Designing a minibinder for a phage head-tail adapter protein

The binder covers a surface formed by the target's N-terminal tail, the helix that follows it and neighbouring strands, where hydrophobic side chains lie among glutamates. The target is a phage head-tail adapter protein from an unclassified Sphingobium, possibly just one domain of it.

Target sequence: MSFEPDELDAIHAEFAEPITYTGAGLTAEPITAIPSETDAGAFLGPGKTAKRMTFEIRIVDLPGRPRKGDRIVHETGNWTVIEPDRHRSIDAWILTVEESAP

Starting binder: QFIINFDAFEEFVKDNPERGKRIISLLFPNIPKEEIENLDTIKLLKKYSKKPVSKKQKKIARLIFRQLRRKFPKYFSKDSFSFEDLNQ

Predicted structure:
């Protein structure tokens, strides 16, 4: 059974946060994405822990295919896409990112 | 079925009653509107969390639970939700 568009819209509306996206035909475009942060388990030194981030973006919000090297600005920092995954069952891209310089 | 820490949800709903209702509605889209509007949110959570969970609902719930842990870490942790395959 597929999800209804209204269900996916409601989840996105509840949890999505503003980002700026560059890539897939966009240039520093304000859109919304659901961030997800996990501890990668790596210790980077006192007071630092490696972070693994993904951003979930509705397919309809990107005019083209996201690619490695696309950029995301979020309140948590600047991010670079390292692996885009398309999840058609939830009508979204899930973008694995790494922290990048501004 | 869902395995849910109801105490965590109770604290969350106490502080965030309208968001709590919206989240329960996202987790269980088949709850009648009259129940959403007229019944206690935690009672609804307990009632509907006992039911079998479809693959679709597991996927939605995983999305929602991940975001609850991220956005509201005061209330929710890794142990606040899971799924149990009781008979499926």
């Amino acid at each position: 059974m597929s999800f209804e568009p209204d269900e996916l819209d409601a989840i996105h509306a509840e949890f999505a946060e503003p980002i700026t996206y560059t890539g897939a035909g966009l240039t520093a475009e304000p859109i919304t994405a659901i961030p997800s942060e996990t501890d990668a388990g790596a210790f980077l030194g006192p007071g630092k822990t490696a972070k693994r981030m993904t951003f979930e973006i509705r397919i309809v919000d990107l005019p083209g295919r996201p690619r490695k090297g696309d950029r995301i600005v979020h309140e948590t920092g600047n991010w670079t896409v390292i692996e885009p995954d398309r999840h058609r069952s939830i009508d979204a891209w899930i973008l694995t990112v790494e922290e990048s310089a501004p | 079925q869902f395995i849910i820490n109801f105490d965590a949800f109770e604290e969350f709903v106490k502080d965030n009653p309208e968001r709590g209702k919206r989240i329960i509605s996202l987790l269980f889209p088949n709850i009648p509107k009259e129940e959403i509007e007229n019944l206690d949110t935690i009672k609804l959570l307990k009632k509907y969390s006992k039911k079998p969970v479809s693959k679709k609902q597991k996927k939605i719930a995983r999305l929602i639970f991940r975001q609850l842990r991220r956005k509201f870490p005061k209330y929710f942790s890794k142990d606040s939700f899971s799924f149990e395959d009781l008979n499926q």

All structures and outcomes here are computed, and none has been tested at the bench.

The 88-residue binder starts with helices 2 and 5 against the target. Each mutant carries swaps in the binder and is compared with the incumbent, the best design so far.

Problem: What follows from I64V and K71T, both in helix 5?

Solution: Predicted affinity holds steady, and the incumbent stays. The pose shifts, and the smaller valine rests on target I11 instead of F15. Binder K71 only grazed the target, so there was probably little to lose there.

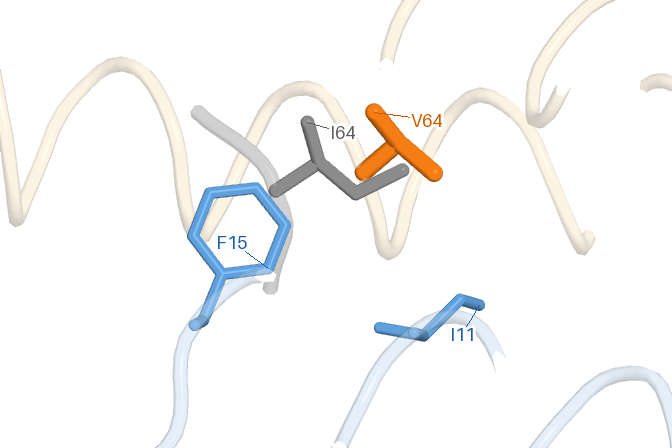
Binder swap I64V near target I11 and F15, with the old side chain gray, the new one orange and target residues blue. Dashes in these pictures mark polar contacts in a single prediction; the description keeps to bonds found in a majority of the models.

Problem: How does helix 2 take R22Q with L26I?

Solution: Predicted affinity falls, and no reliable pose emerges. Binder R22 formed a salt bridge with target E14, while L26 lay against target A10, I11 and E14. Either the lost charge or the altered branching could be responsible.

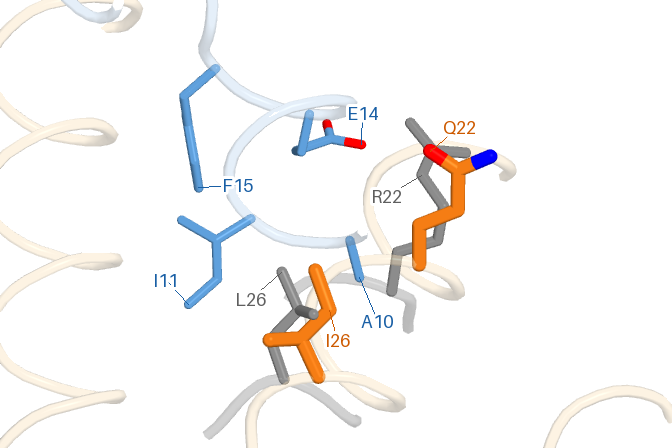
L26I and R22Q with target A10, I11, E14 and F15.

Problem: What about I23K in helix 2 with R70L in helix 5?

Solution: Predicted affinity falls, with the pose again uncertain. Binder I23 touched target F15, and R70 paired with target E17 and hydrogen-bonded to the P35 backbone. Leucine can make neither polar bond, though the two swaps cannot be separated.

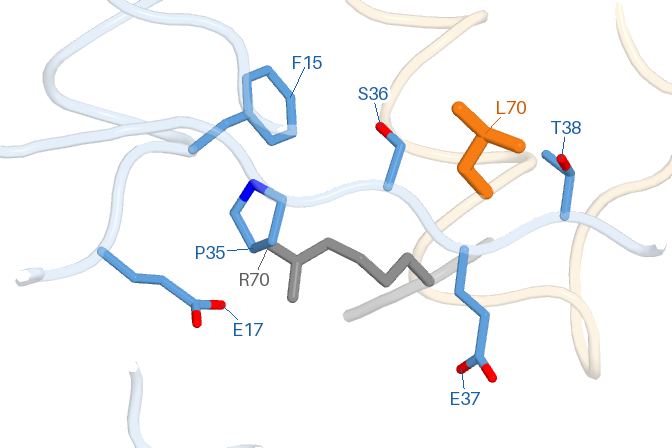
R70L near target F15, E17 and P35.

Problem: What does R19L do alone in helix 2?

Solution: It lowers predicted affinity and leaves the binder's placement in doubt. Arginine formed a salt bridge with target E14, and a greasy leucine may be a poor neighbour for that carboxylate.

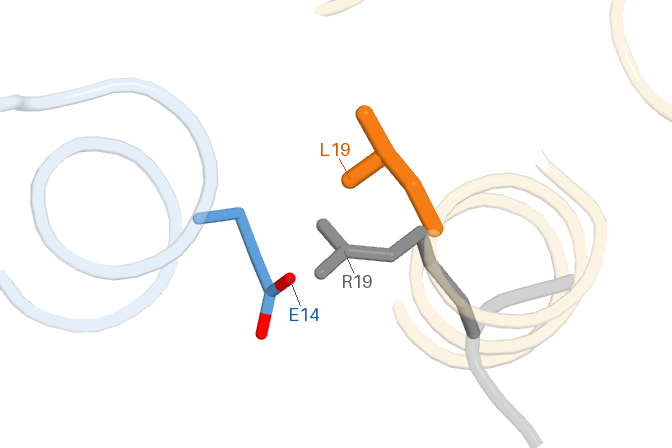
R19L beside target E14.

Problem: And R19K, paired with L68V in helix 5?

Solution: Predicted affinity is essentially unchanged. Lysine keeps the charge but hardly reaches target E14, and valine meets target F15 as leucine did. The salt bridge from position 19 looks dispensable.

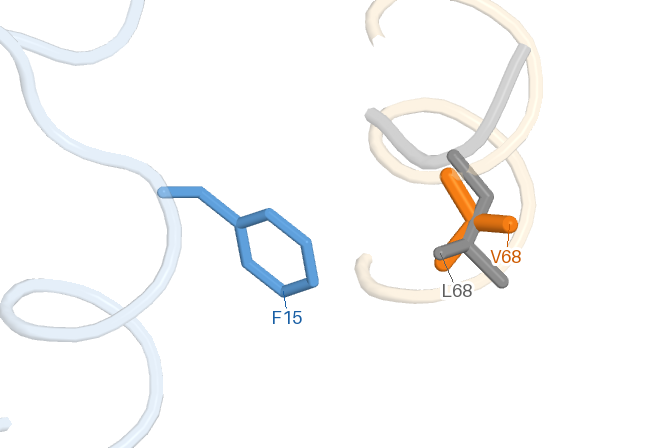
L68V beside target F15.

Problem: What happens when I23E puts an acid in helix 2?

Solution: Predicted affinity stays level. The glutamate lies against target E14 and F15, despite sharing the charge of E14. Nearby binder arginines may soften the repulsion.

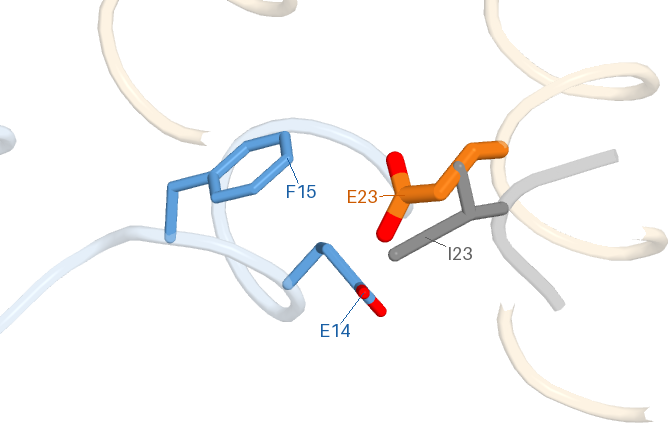
I23E with target E14 and F15.

Problem: How do R19A and L26F fare together in helix 2?

Solution: Predicted affinity barely moves. Alanine gives up the bridge to target E14, while phenylalanine keeps leucine's partners and adds target F15. A gain might offset a loss, or both swaps might be neutral.

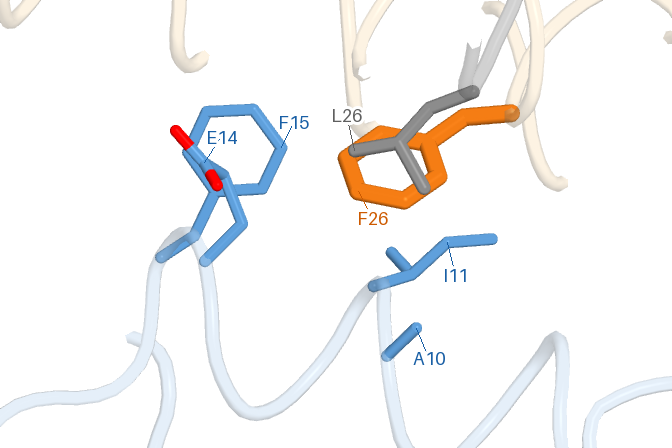
L26F with target A10, I11, E14 and F15.

Problem: What if L68V comes with R19F?

Solution: Predicted affinity falls, and no pose is dependable. L68V was tolerated alongside R19K, so suspicion rests on phenylalanine. Position 19, facing target E14, seems to accept lysine or alanine more readily than a large hydrophobe.

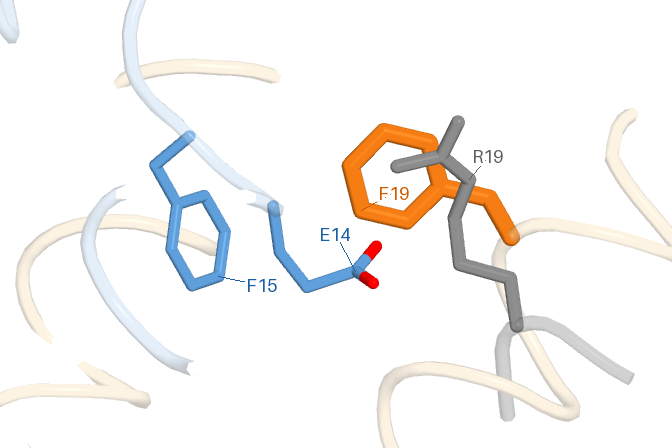
R19F near target E14 and F15.

Problem: What comes of F6Y in helix 1 with K59L in helix 5?

Solution: Predicted affinity rises, and this mutant becomes the incumbent. Position 6 has no lasting target contact before or after. Leucine loses lysine's hydrogen bond to target S89 but stays on F3, and binder L63 gains target I34. A nonpolar side chain plausibly suits the F3 ring, although neither swap is tested alone.

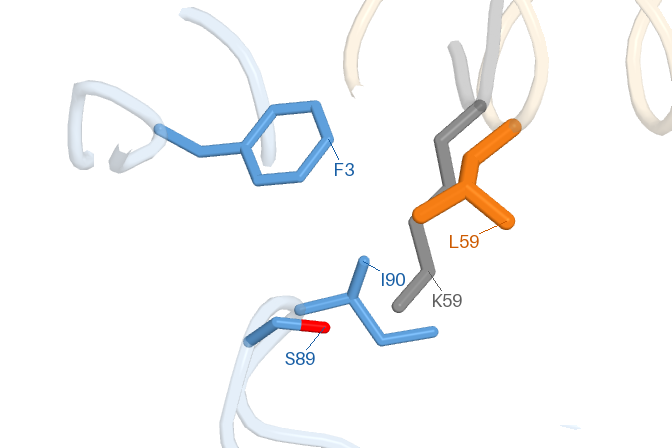
K59L with target F3, S89 and I90.

Problem: What does L44V, in helix 4, bring?

Solution: Predicted affinity rises sharply, and the swap is carried forward. Neither side chain steadily touches the target, so direct contact cannot explain it. Elsewhere, binder F12, R22 and K56 gain packing on target F15, E14 and E7 respectively, perhaps because the binder's helices settle differently.

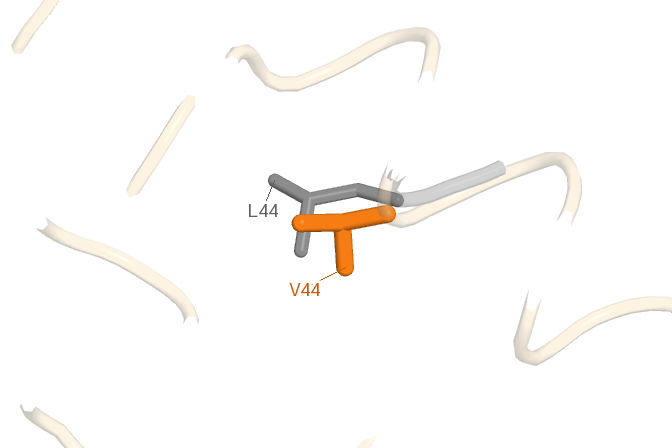
L44V, with the old binder laid onto the new pose and no target residue near enough to draw.

Problem: What is the effect of R22I in helix 2 with R69Q in helix 5?

Solution: Predicted affinity falls steeply. Position 22 loses its salt bridge to target E14, and position 69 its hydrogen bond to the target E37 backbone. The pose shifts, and binder K56 parts from target E7. Losing these polar anchors together is the likely cost.

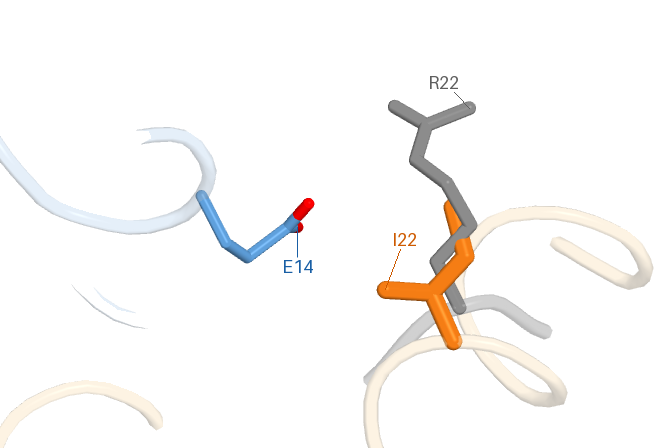
R22I beside target E14.

Problem: Where do L26I in helix 2 and K56L in helix 5 lead?

Solution: To a large fall in predicted affinity. Isoleucine keeps target A10 and I11. Leucine at 56 lies along target M1, S2 and F3 but cannot replace the salt bridge to E7, which may matter more than the added packing. L26I could share the blame.

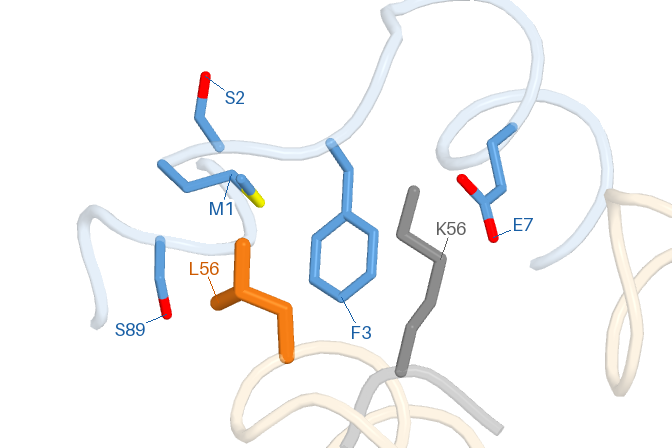
K56L with target M1, S2, F3 and E7.

Problem: What does a tryptophan do in helix 5, as K55W?

Solution: Predicted affinity is about the same, so the incumbent remains. Lysine touched target M1, and the ring extends to S2 and F3, while binder K56 and Q67 lose some packing. Covering more of the tail evidently need not pay.

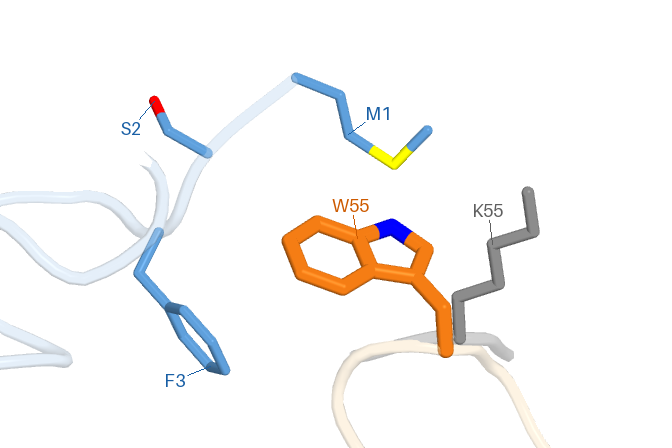
K55W with target M1, S2 and F3.

Problem: How does helix 5 respond to L63Y with Q67I?

Solution: Predicted affinity rises, making this the incumbent. The pose shifts, and position 63 leaves target F15 to nestle among F3, L8, I11, I90 and E56, hydrogen-bonding to that glutamate. Tyrosine's ring and hydroxyl seem suited to such a mixed pocket. Isoleucine at 67 gives up a hydrogen bond to the target P35 backbone, keeps F15 and adds I34. Either swap may contribute.

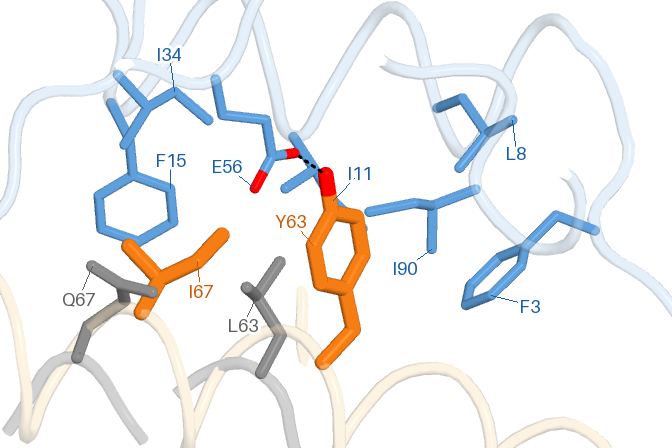
L63Y and Q67I among target F3, L8, I11, F15, I34, E56 and I90, with the old binder laid onto the new pose.

Problem: What about L26I with F72M, in the loop after helix 5?

Solution: Predicted affinity falls. Isoleucine keeps target A10 but loses E14, and methionine only brushes target F15, where phenylalanine sat snugly. Every mutant containing L26I has fallen, but it always had a companion swap.

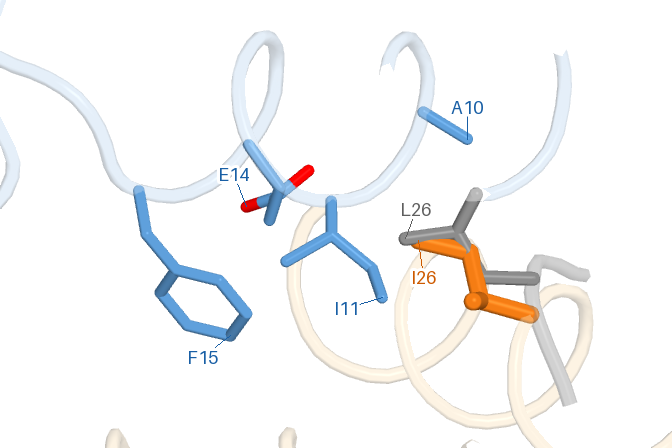
L26I with target A10, I11, E14 and F15.

Problem: What results from Y63L with L68F in helix 5?

Solution: Predicted affinity falls a long way. Leucine at 63 retains target F3, I11 and I90 but loses L8 and E56, hydrogen bond included. Position 68 still meets target F15. This supports a role for tyrosine, though the bulkier F68 may also cost something.

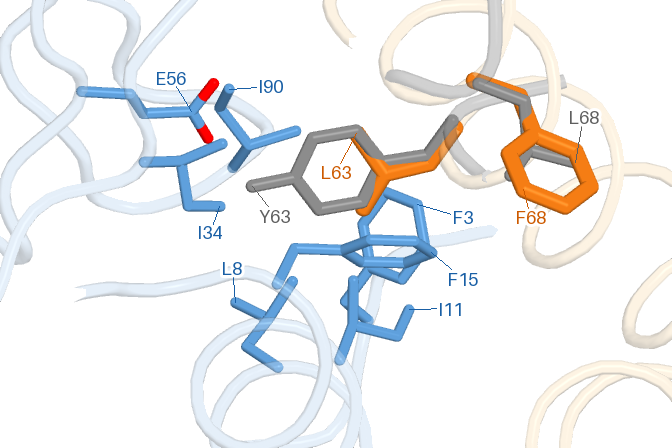
Y63L and L68F with target F3, L8, I11, F15, E56 and I90.

Problem: What do I64W in helix 5 and F72E in the following loop produce?

Solution: A steep fall in predicted affinity, with no trustworthy pose. Binder I64 rested on target I11 and F15, and F72 on F15. Tryptophan may crowd this patch, and glutamate brings charge to a nonpolar contact.

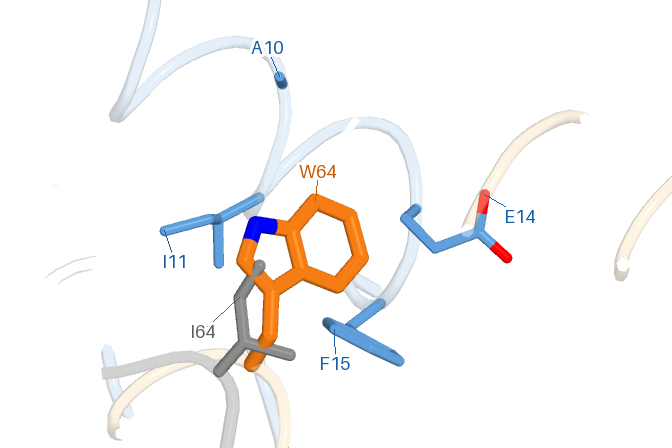
I64W with target A10, I11, E14 and F15.

The best design overall carries F6Y, L44V, K59L, L63Y and Q67I. Its predicted affinity is far above that of the start, and its interface is modelled with confidence.

Final binder: QFIINYDAFEEFVKDNPERGKRIISLLFPNIPKEEIENLDTIKVLKKYSKKPVSKKQKLIARYIFRILRRKFPKYFSKDSFSFEDLNQ

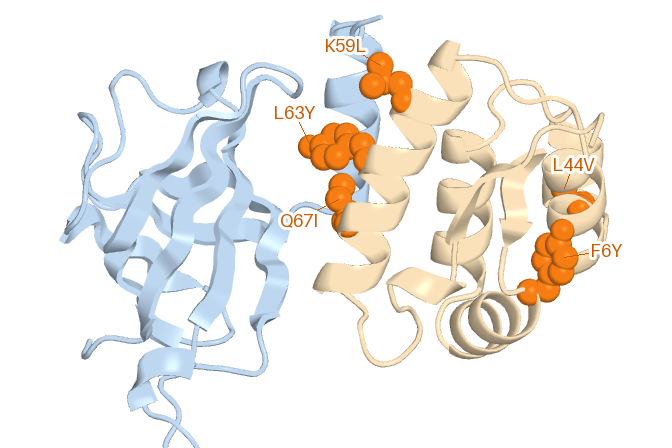
The final complex, target pale blue and binder pale orange, with side chains that differ from the start as orange spheres.

What does this target want? The predictions favor a hydrophobic centre on helix 5: L59 and I60 over target F3, Y63 in the pocket reaching target E56, and binder I64, I67, L68 and F72 around target F15. Helix 2 adds L26 against target A10. Positive side chains border this centre, with binder R22 meeting target E14, K56 meeting E7, R66 meeting E56 and K71 meeting E17. Away from the interface, valine is favored over leucine at 44.

The predictions argue against large hydrophobes at binder position 19. Less firmly, because these swaps came in pairs, they argue against removing the charge at 22 or 56, isoleucine at 26, returning to leucine at 63, much greater bulk at 64 or 68, and giving up the ring at 72.